# A nanobody at the strand and helices of a glutaredoxin

The surface this nanobody covers combines a short strand with neighbouring helices, where charged side chains lie beside a hydrophobic patch. It belongs to a glutaredoxin, a small redox protein, from Pseudomonadota.

Target: MTRKIEVYIKPGCPFCTAAGRLLKSKGAAWTEIDIAAEPDRREEMIERSGGRRTVPQLFIGDEHVGGFDDLDALDQEGALDRMLAGD

Starting nanobody: QVQLVESGGGLVQAGGSLRLSCAASESISSFNTMGWFRQAPGPEREFVATIYLRSGNAYYRNSVKGRFTISRDNAKNTVYLQMNNMKPEDTAVYYCAANRGGLTLRAEYWQYWGQGTQVTVSS

Modelled complex:
Amino acid sequence: MTRKIEVYIKPGCPFCTAAGRLLKSKGAAWTEIDIAAEPDRREEMIERSGGRRTVPQLFIGDEHVGGFDDLDALDQEGALDRMLAGD
Amino acid sequence: QVQLVESGGGLVQAGGSLRLSCAASESISSFNTMGWFRQAPGPEREFVATIYLRSGNAYYRNSVKGRFTISRDNAKNTVYLQMNNMKPEDTAVYYCAANRGGLTLRAEYWQYWGQGTQVTVSS
């Protein structure tokens, strides 16, 4: 039913916190990938995102969504609920 | 060198339909996303529709949802925008865009652009 959500984060990242609050408000569950704690995962984030080097970076299923600004814009357009549900 | 070429623009009466095409110079499967933006007289290109090319999942600006449909044909390296029940507010230059990164509604983050095709909706 619900799609897998992965969020690349760093400690002390305000937009990472904002992304989490938005996902929580939707009733979504997500996995956080802390690139400070696991530095090898930083290169993974860059590769999966097509070159994005900043956090947060969000993936819903296998689809790269972007950072917090992208998530927020999708929510404001009403598209985020559809992305979270899948089909 | 990636080239995107739009076609299908023109003049249409309110309530009518047009289909835009965007032909890519390379396999569209090499991109993660493709989409359509539009620019009315004024400063900014606004998001219209996007499609994740692997999955086929599509996302739309609220004002066009239910009226516009984005689709792709991998064999022809082409993405389409079917525009139904058109309104004068849809009048704009429509741009095709492609990105190897993820979805974004912000035009400045898209990597490749077509030259645009004019769509005019008369009342």

Nothing here is measured at the bench: all structures and effects on binding are model predictions. Residues are numbered sequentially along each chain, without an antibody numbering scheme. Each candidate carries substitutions in the nanobody and is compared with the parent sequence, the best design up to that point.

## CDR2 and CDR3 along the strand

Ser55 in CDR2 hydrogen-bonds to Glu63 on the target's strand. Were the binder to carry arginine in place of Ser55, how would it fare?

Result: Likely worse than the parent sequence. The model cannot place the candidate reliably, so the contacts offer no explanation.

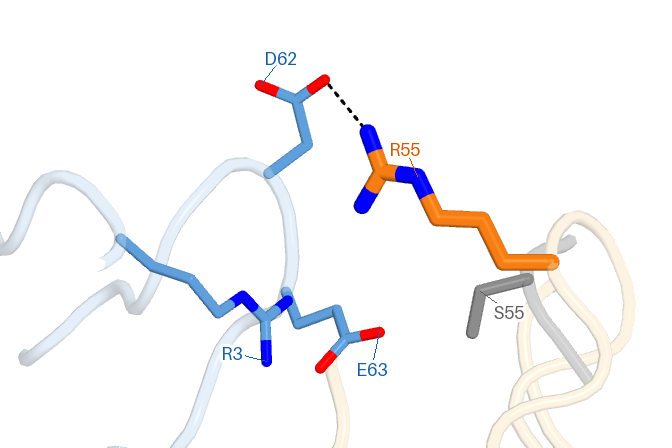
Arginine in place of Ser55 near target Arg3 and Glu63, with the old side chain gray, the new one orange and target residues blue. Dashes in these pictures mark polar contacts in a single prediction; the text goes by what most predictions agree on, which may be fewer bonds.

Leu103 in CDR3 rests against target Leu74 and Met83 and makes a backbone hydrogen bond with target His64. Does lysine in place of Leu103 weaken or strengthen binding?

Result: It weakens predicted binding, and no dependable pose emerges. Burying a charge against hydrophobic side chains is probably costly.

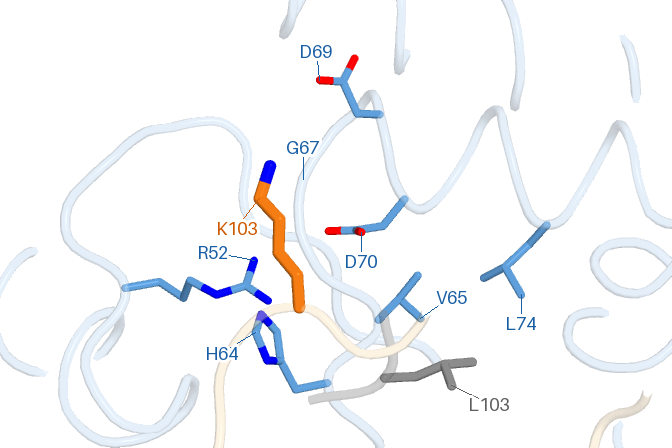
Lysine in place of Leu103, overlaid on the earlier pose near target His64 and Leu74.

Tyr52 in CDR2 lies against target Glu63 and Met83 and hydrogen-bonds to the His64 backbone, while Gly102 in CDR3 bonds to His64 through its own backbone. Is binding lost with alanine in place of Tyr52 and threonine in place of Gly102?

Result: Yes, predicted binding declines, and the pose is uncertain. Losing the ring or crowding the glycine's site could each be responsible.

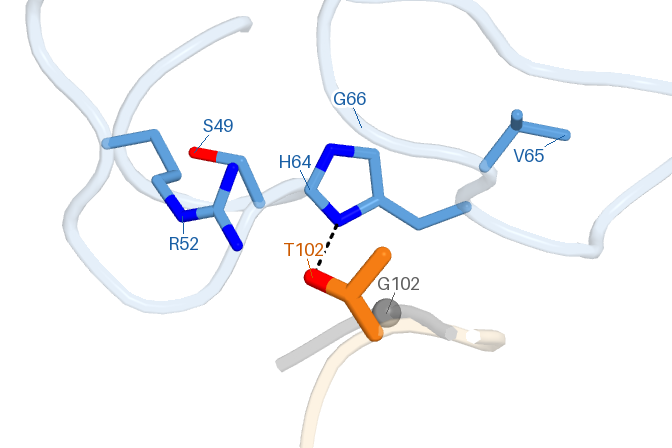
Threonine in place of Gly102, near target His64 and Val65.

Tyr59 in CDR2 leans on target Met83. Is a candidate with methionine in place of Tyr59 a stronger or weaker binder?

Result: Weaker, the model predicts, with no settled pose. A flexible chain may cover Met83 less well than a flat ring.

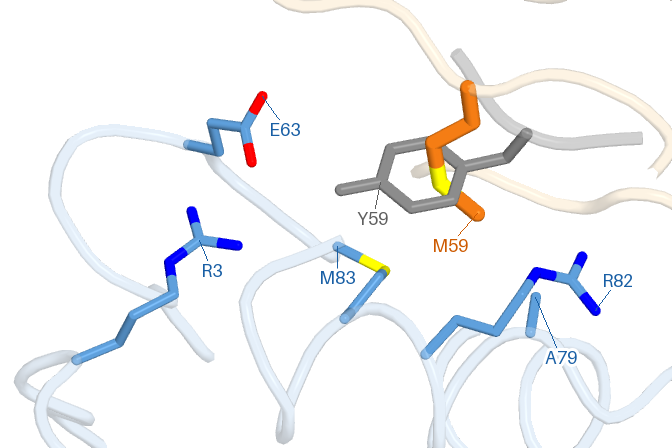
Methionine in place of Tyr59, near target Arg82 and Met83.

Asn57 in CDR2 sits against target Glu63 and hydrogen-bonds to it. True or false: lysine in place of Asn57 changes binding very little.

Result: False; predicted binding deteriorates, and the placement is unreliable. Although lysine complements glutamate in charge, the shorter amide may fit better.

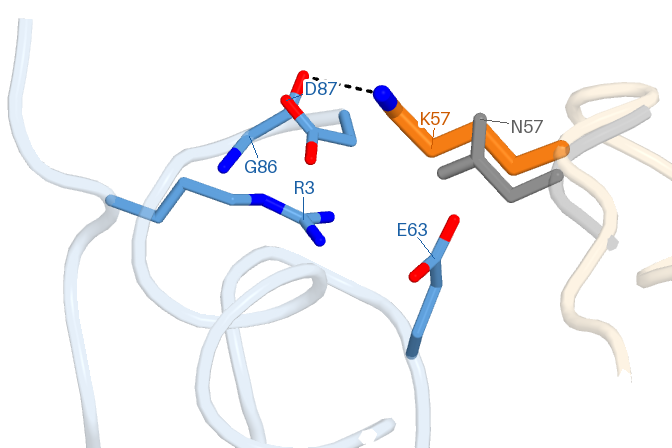
Lysine in place of Asn57, near target Arg3 and Glu63.

## Around His64 and Glu63

Asn32 in CDR1 only grazes target His64. How would the binder fare with glutamine in place of Asn32?

Result: Likely better, and this candidate becomes the parent sequence. Gln32 hydrogen-bonds to the backbones of target Arg48 and His64. Its extra methylene plausibly brings the amide within reach.

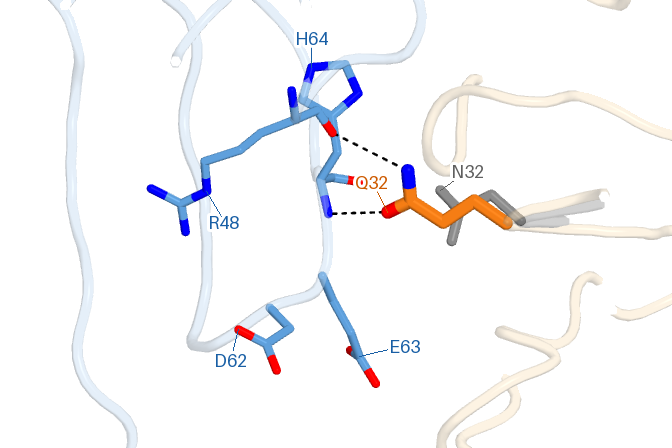
Glutamine in place of Asn32, near target Arg48 and His64.

In this parent sequence, Ser55 still bonds to target Glu63, and Leu103 meets Leu74 and the His64 backbone. Does arginine in place of Ser55, together with isoleucine in place of Leu103, weaken or strengthen binding?

Result: It greatly strengthens predicted binding, and both substitutions are kept. Arg55 forms a salt bridge with Glu63, despite the like charge of target Arg3 nearby. Ile103 contacts Leu74 and Met83 but lacks the backbone bond, and binder Tyr52 loses its packing against His64. Neither substitution can take sole credit. Since Arg55 alone scored poorly earlier, its value may depend on Ile103 or Gln32.

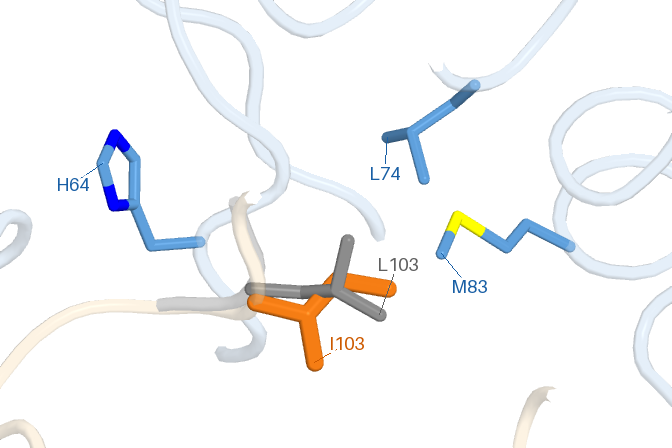
Isoleucine in place of Leu103, near target His64, Leu74 and Met83.

## CDR3 between helix and strand

Leu105 lies against target Ala73 and Leu74, and Arg106 forms a salt bridge with target Asp69. Is binding lost with glycine in place of Leu105 and asparagine in place of Arg106?

Result: Yes, predicted binding falls sharply, with no trustworthy pose. The pair removes both packing and a charge partner, and their separate costs are unknown.

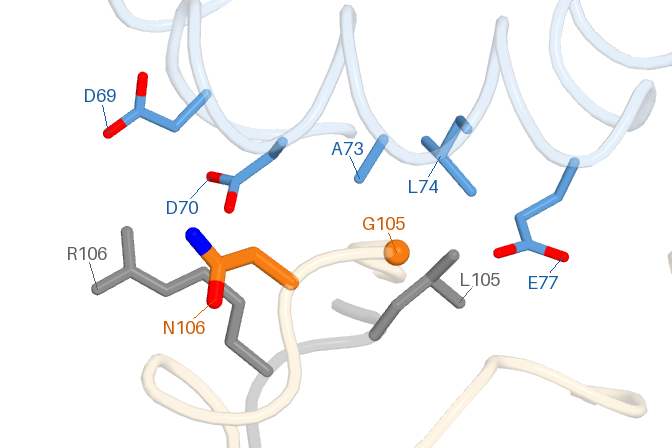
Glycine in place of Leu105 and asparagine in place of Arg106, near target Asp69, Ala73 and Leu74.

Gly101 brushes target Ser49, Gly50 and His64. Does threonine in place of Gly101 make a stronger or weaker binder?

Result: Much weaker in the prediction, and the pose is unresolved. The loop may need glycine's small size or its backbone freedom.

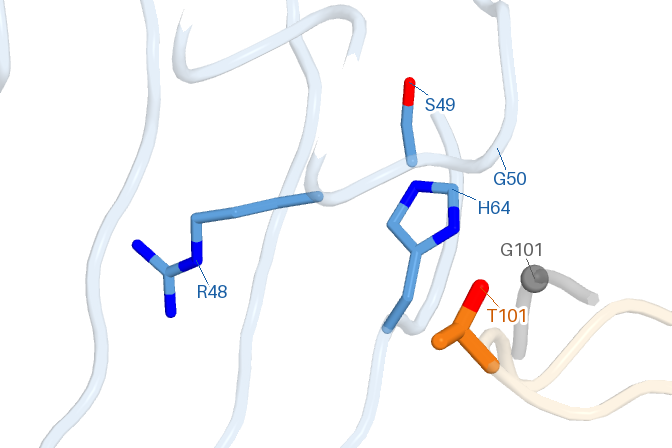
Threonine in place of Gly101, near target Ser49, Gly50 and His64.

Thr104 hydrogen-bonds to target Asp70. True or false: leucine in place of Thr104 changes binding very little.

Result: True, as modelled, and the parent sequence stays. Leu104 contacts target Leu74 and Met83. Binder Ile103 shifts from Met83 to His64, while Tyr52 gains contact with Met83. The new packing may offset the lost hydrogen bond.

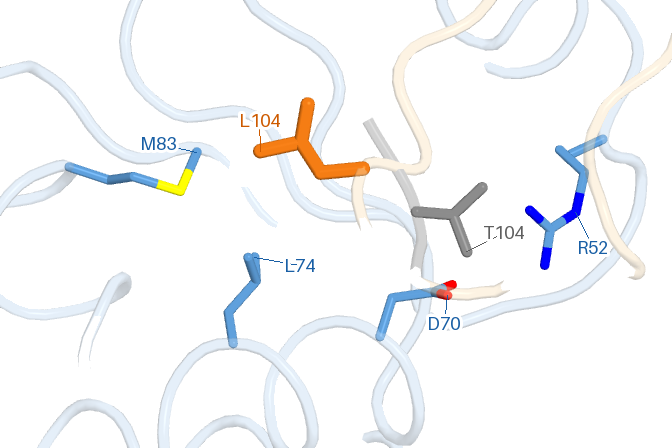
Leucine in place of Thr104, near target Asp70, Leu74 and Met83.

How would the binder fare with glycine in place of Thr104, the partner of target Asp70?

Result: Likely worse. Gly104 makes only faint contact with target Arg52, Val65 and Asp70. Binder Tyr109 now lies against Asp70, but apparently does not make up for the missing hydroxyl.

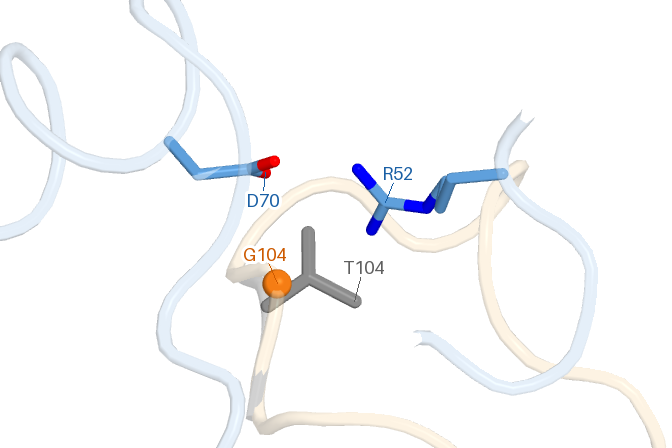
Glycine in place of Thr104, near target Arg52 and Asp70.

## The strand and the hydrophobic patch

The backbone of Gly102 bonds to target His64. Does tyrosine in place of Gly102 weaken or strengthen binding?

Result: It weakens predicted binding severely, leaving no credible pose. There is probably no room for a ring so close to the strand.

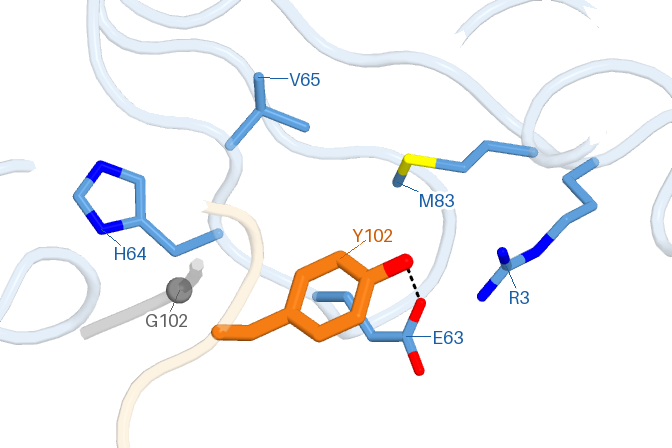
Tyrosine in place of Gly102, near target His64 and Val65.

Beside Gly102 and its bond to target His64, Ile103 covers target Leu74 and Met83. Is binding lost with serine in place of Gly102 and lysine in place of Ile103?

Result: Yes, predicted binding drops steeply, and the model finds no firm placement. This agrees with the earlier lysine at 103, though serine may add a cost of its own.

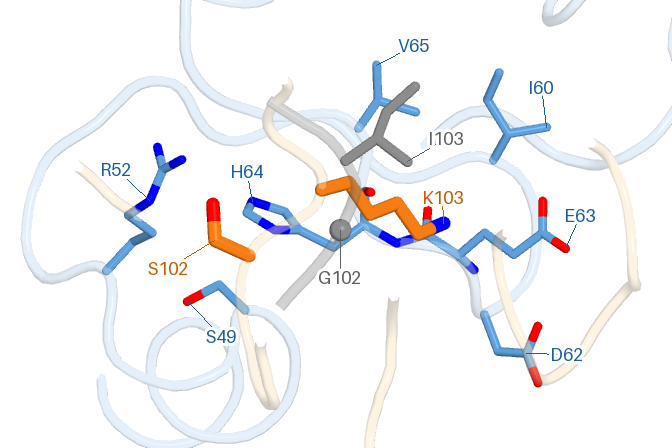
Serine in place of Gly102 and lysine in place of Ile103, overlaid on the earlier pose near target His64 and Val65.

Ile103 contacts target Leu74 and Met83, and Arg106 pairs with target Asp69. Does tyrosine in place of both Ile103 and Arg106 give a stronger or weaker binder?

Result: Far weaker, by prediction, with the pose in doubt. One ring may overfill the hydrophobic patch, while the other cannot form a salt bridge. Either could matter.

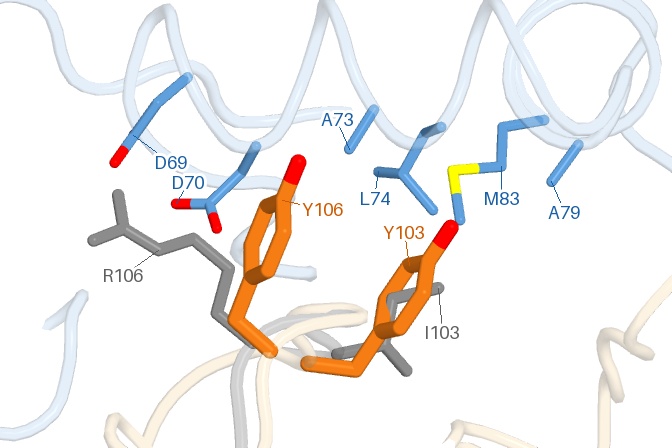
Tyrosine in place of Ile103 and Arg106, overlaid on the earlier pose near target Asp69, Leu74 and Met83.

Binder Tyr52 rests on target Glu63 and bonds to the His64 backbone. True or false: lysine in place of Tyr52 changes binding very little.

Result: False; predicted binding deteriorates badly, and no convincing pose appears. The ring and hydroxyl seem more useful here than a positive charge.

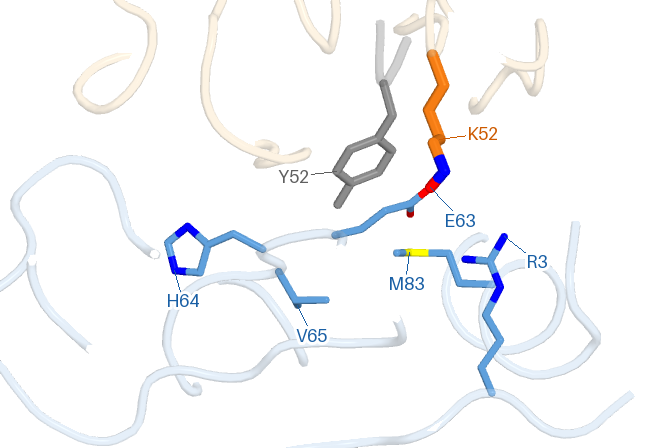
Lysine in place of Tyr52, near target Glu63, His64 and Met83.

## CDR3 and the charged rim

Leu105 touches Ala73 and Leu74 on the target's helix. Were the binder to carry arginine in place of Leu105, how would it fare?

Result: Likely better, and the substitution joins the parent sequence. Arg105 forms a salt bridge with target Glu77. Binder Tyr52 gains contact with Met83, while framework Asn62 loses its backbone bond to Glu77. The charge pair appears to outweigh the leucine's packing.

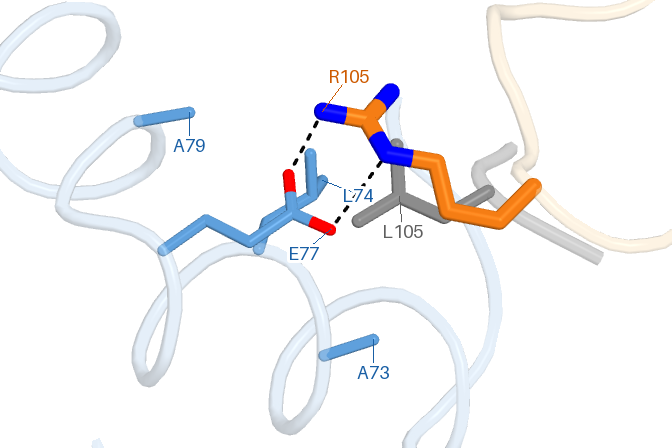
Arginine in place of Leu105, near target Leu74 and Glu77.

With Arg105 present, Gly101 still skims target Ser49, Gly50 and His64. Does threonine in place of Gly101 weaken or strengthen binding here?

Result: It markedly weakens predicted binding, again without a reliable pose. Seeing this in both backgrounds suggests a local constraint on the loop.

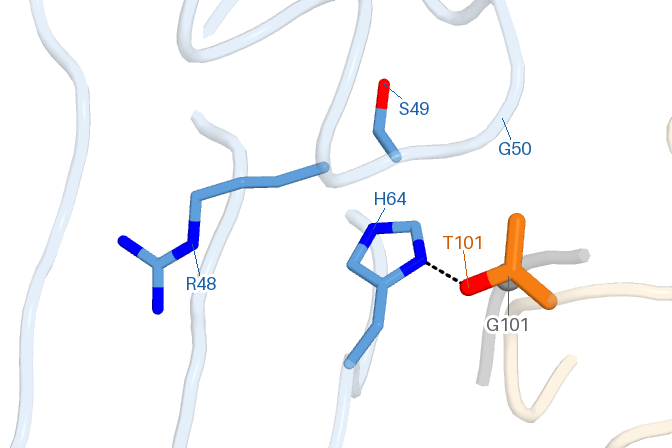
Threonine in place of Gly101, near target Arg48, Ser49, Gly50 and His64.

Tyr109 in CDR3 lies against target Arg52. Is binding lost with glutamate in place of Tyr109?

Result: Yes, predicted binding declines heavily. Glu109 does form a salt bridge with Arg52, and binder Arg106 switches from target Asp69 to Asp70. The new pairing probably fails to repay the lost ring and the added negative charge near an acidic helix.

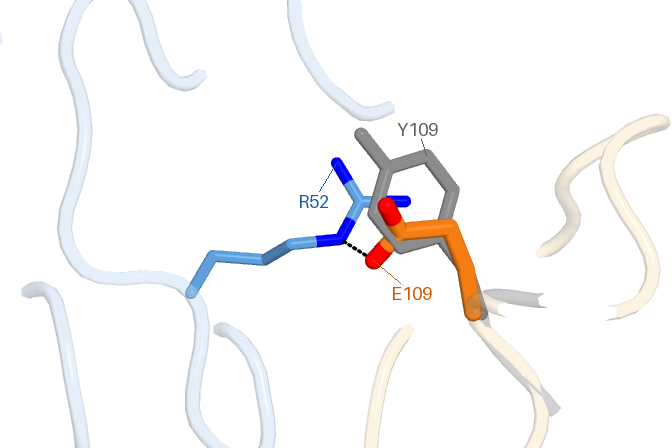
Glutamate in place of Tyr109, beside target Arg52.

Thr104, now next to Arg105, keeps its bond to target Asp70. Does leucine in place of Thr104 make this parent sequence a stronger or weaker binder?

Result: Much weaker, according to the model. Leu104 only brushes target Val65, although binder Arg55 gains a bond to the target's Gly86 backbone. This time leucine misses Leu74 and Met83, so the hydrogen bond seems to go uncompensated. A neutral substitution in one background can be costly in another.

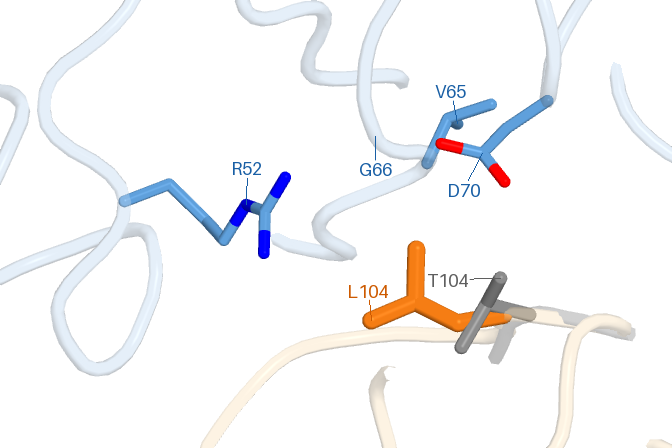
Leucine in place of Thr104, near target Val65 and Asp70.

## What this surface asks of a binder

The best design carries Gln32, Arg55, Ile103 and Arg105. It is predicted to bind far better than the starting nanobody, with moderate confidence in the modelled interface.

Final nanobody: QVQLVESGGGLVQAGGSLRLSCAASESISSFQTMGWFRQAPGPEREFVATIYLRRGNAYYRNSVKGRFTISRDNAKNTVYLQMNNMKPEDTAVYYCAANRGGITRRAEYWQYWGQGTQVTVSS

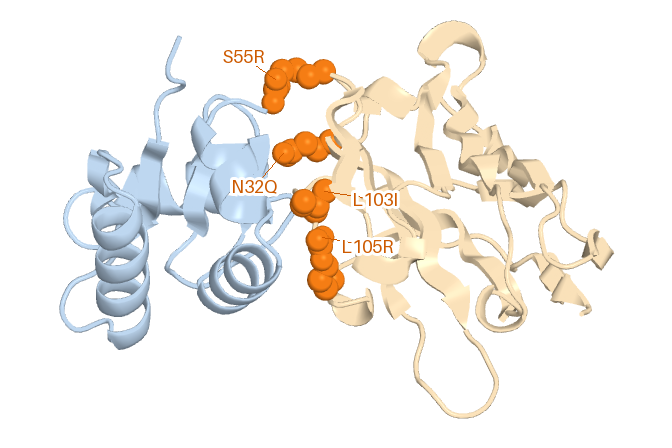
The final complex, with the target pale blue, the binder pale orange and side chains that differ from the start as orange spheres.

Along the target's strand, the predictions favor hydrogen bonds to His64 from binder Gln32, Tyr52 and Gly102, and to Glu63 from Asn57. Over target Met83, they favor the rings of Tyr52 and Tyr59 and an aliphatic side chain at 103. Around the rim, they favor Arg105 for target Glu77, Arg106 for Asp69, the Thr104 hydroxyl for Asp70 and the Tyr109 ring against Arg52. Arg55 pairs with Glu63, but is favored only in the company of Gln32 and Ile103.

The predictions argue against enlarging Gly101 or Gly102, placing lysine at 52, 57 or 103, and trading the interface tyrosines for flexible or charged side chains. A nearby opposite charge is not enough to justify a substitution, since the shape and contacts of the residue it replaces may be worth more.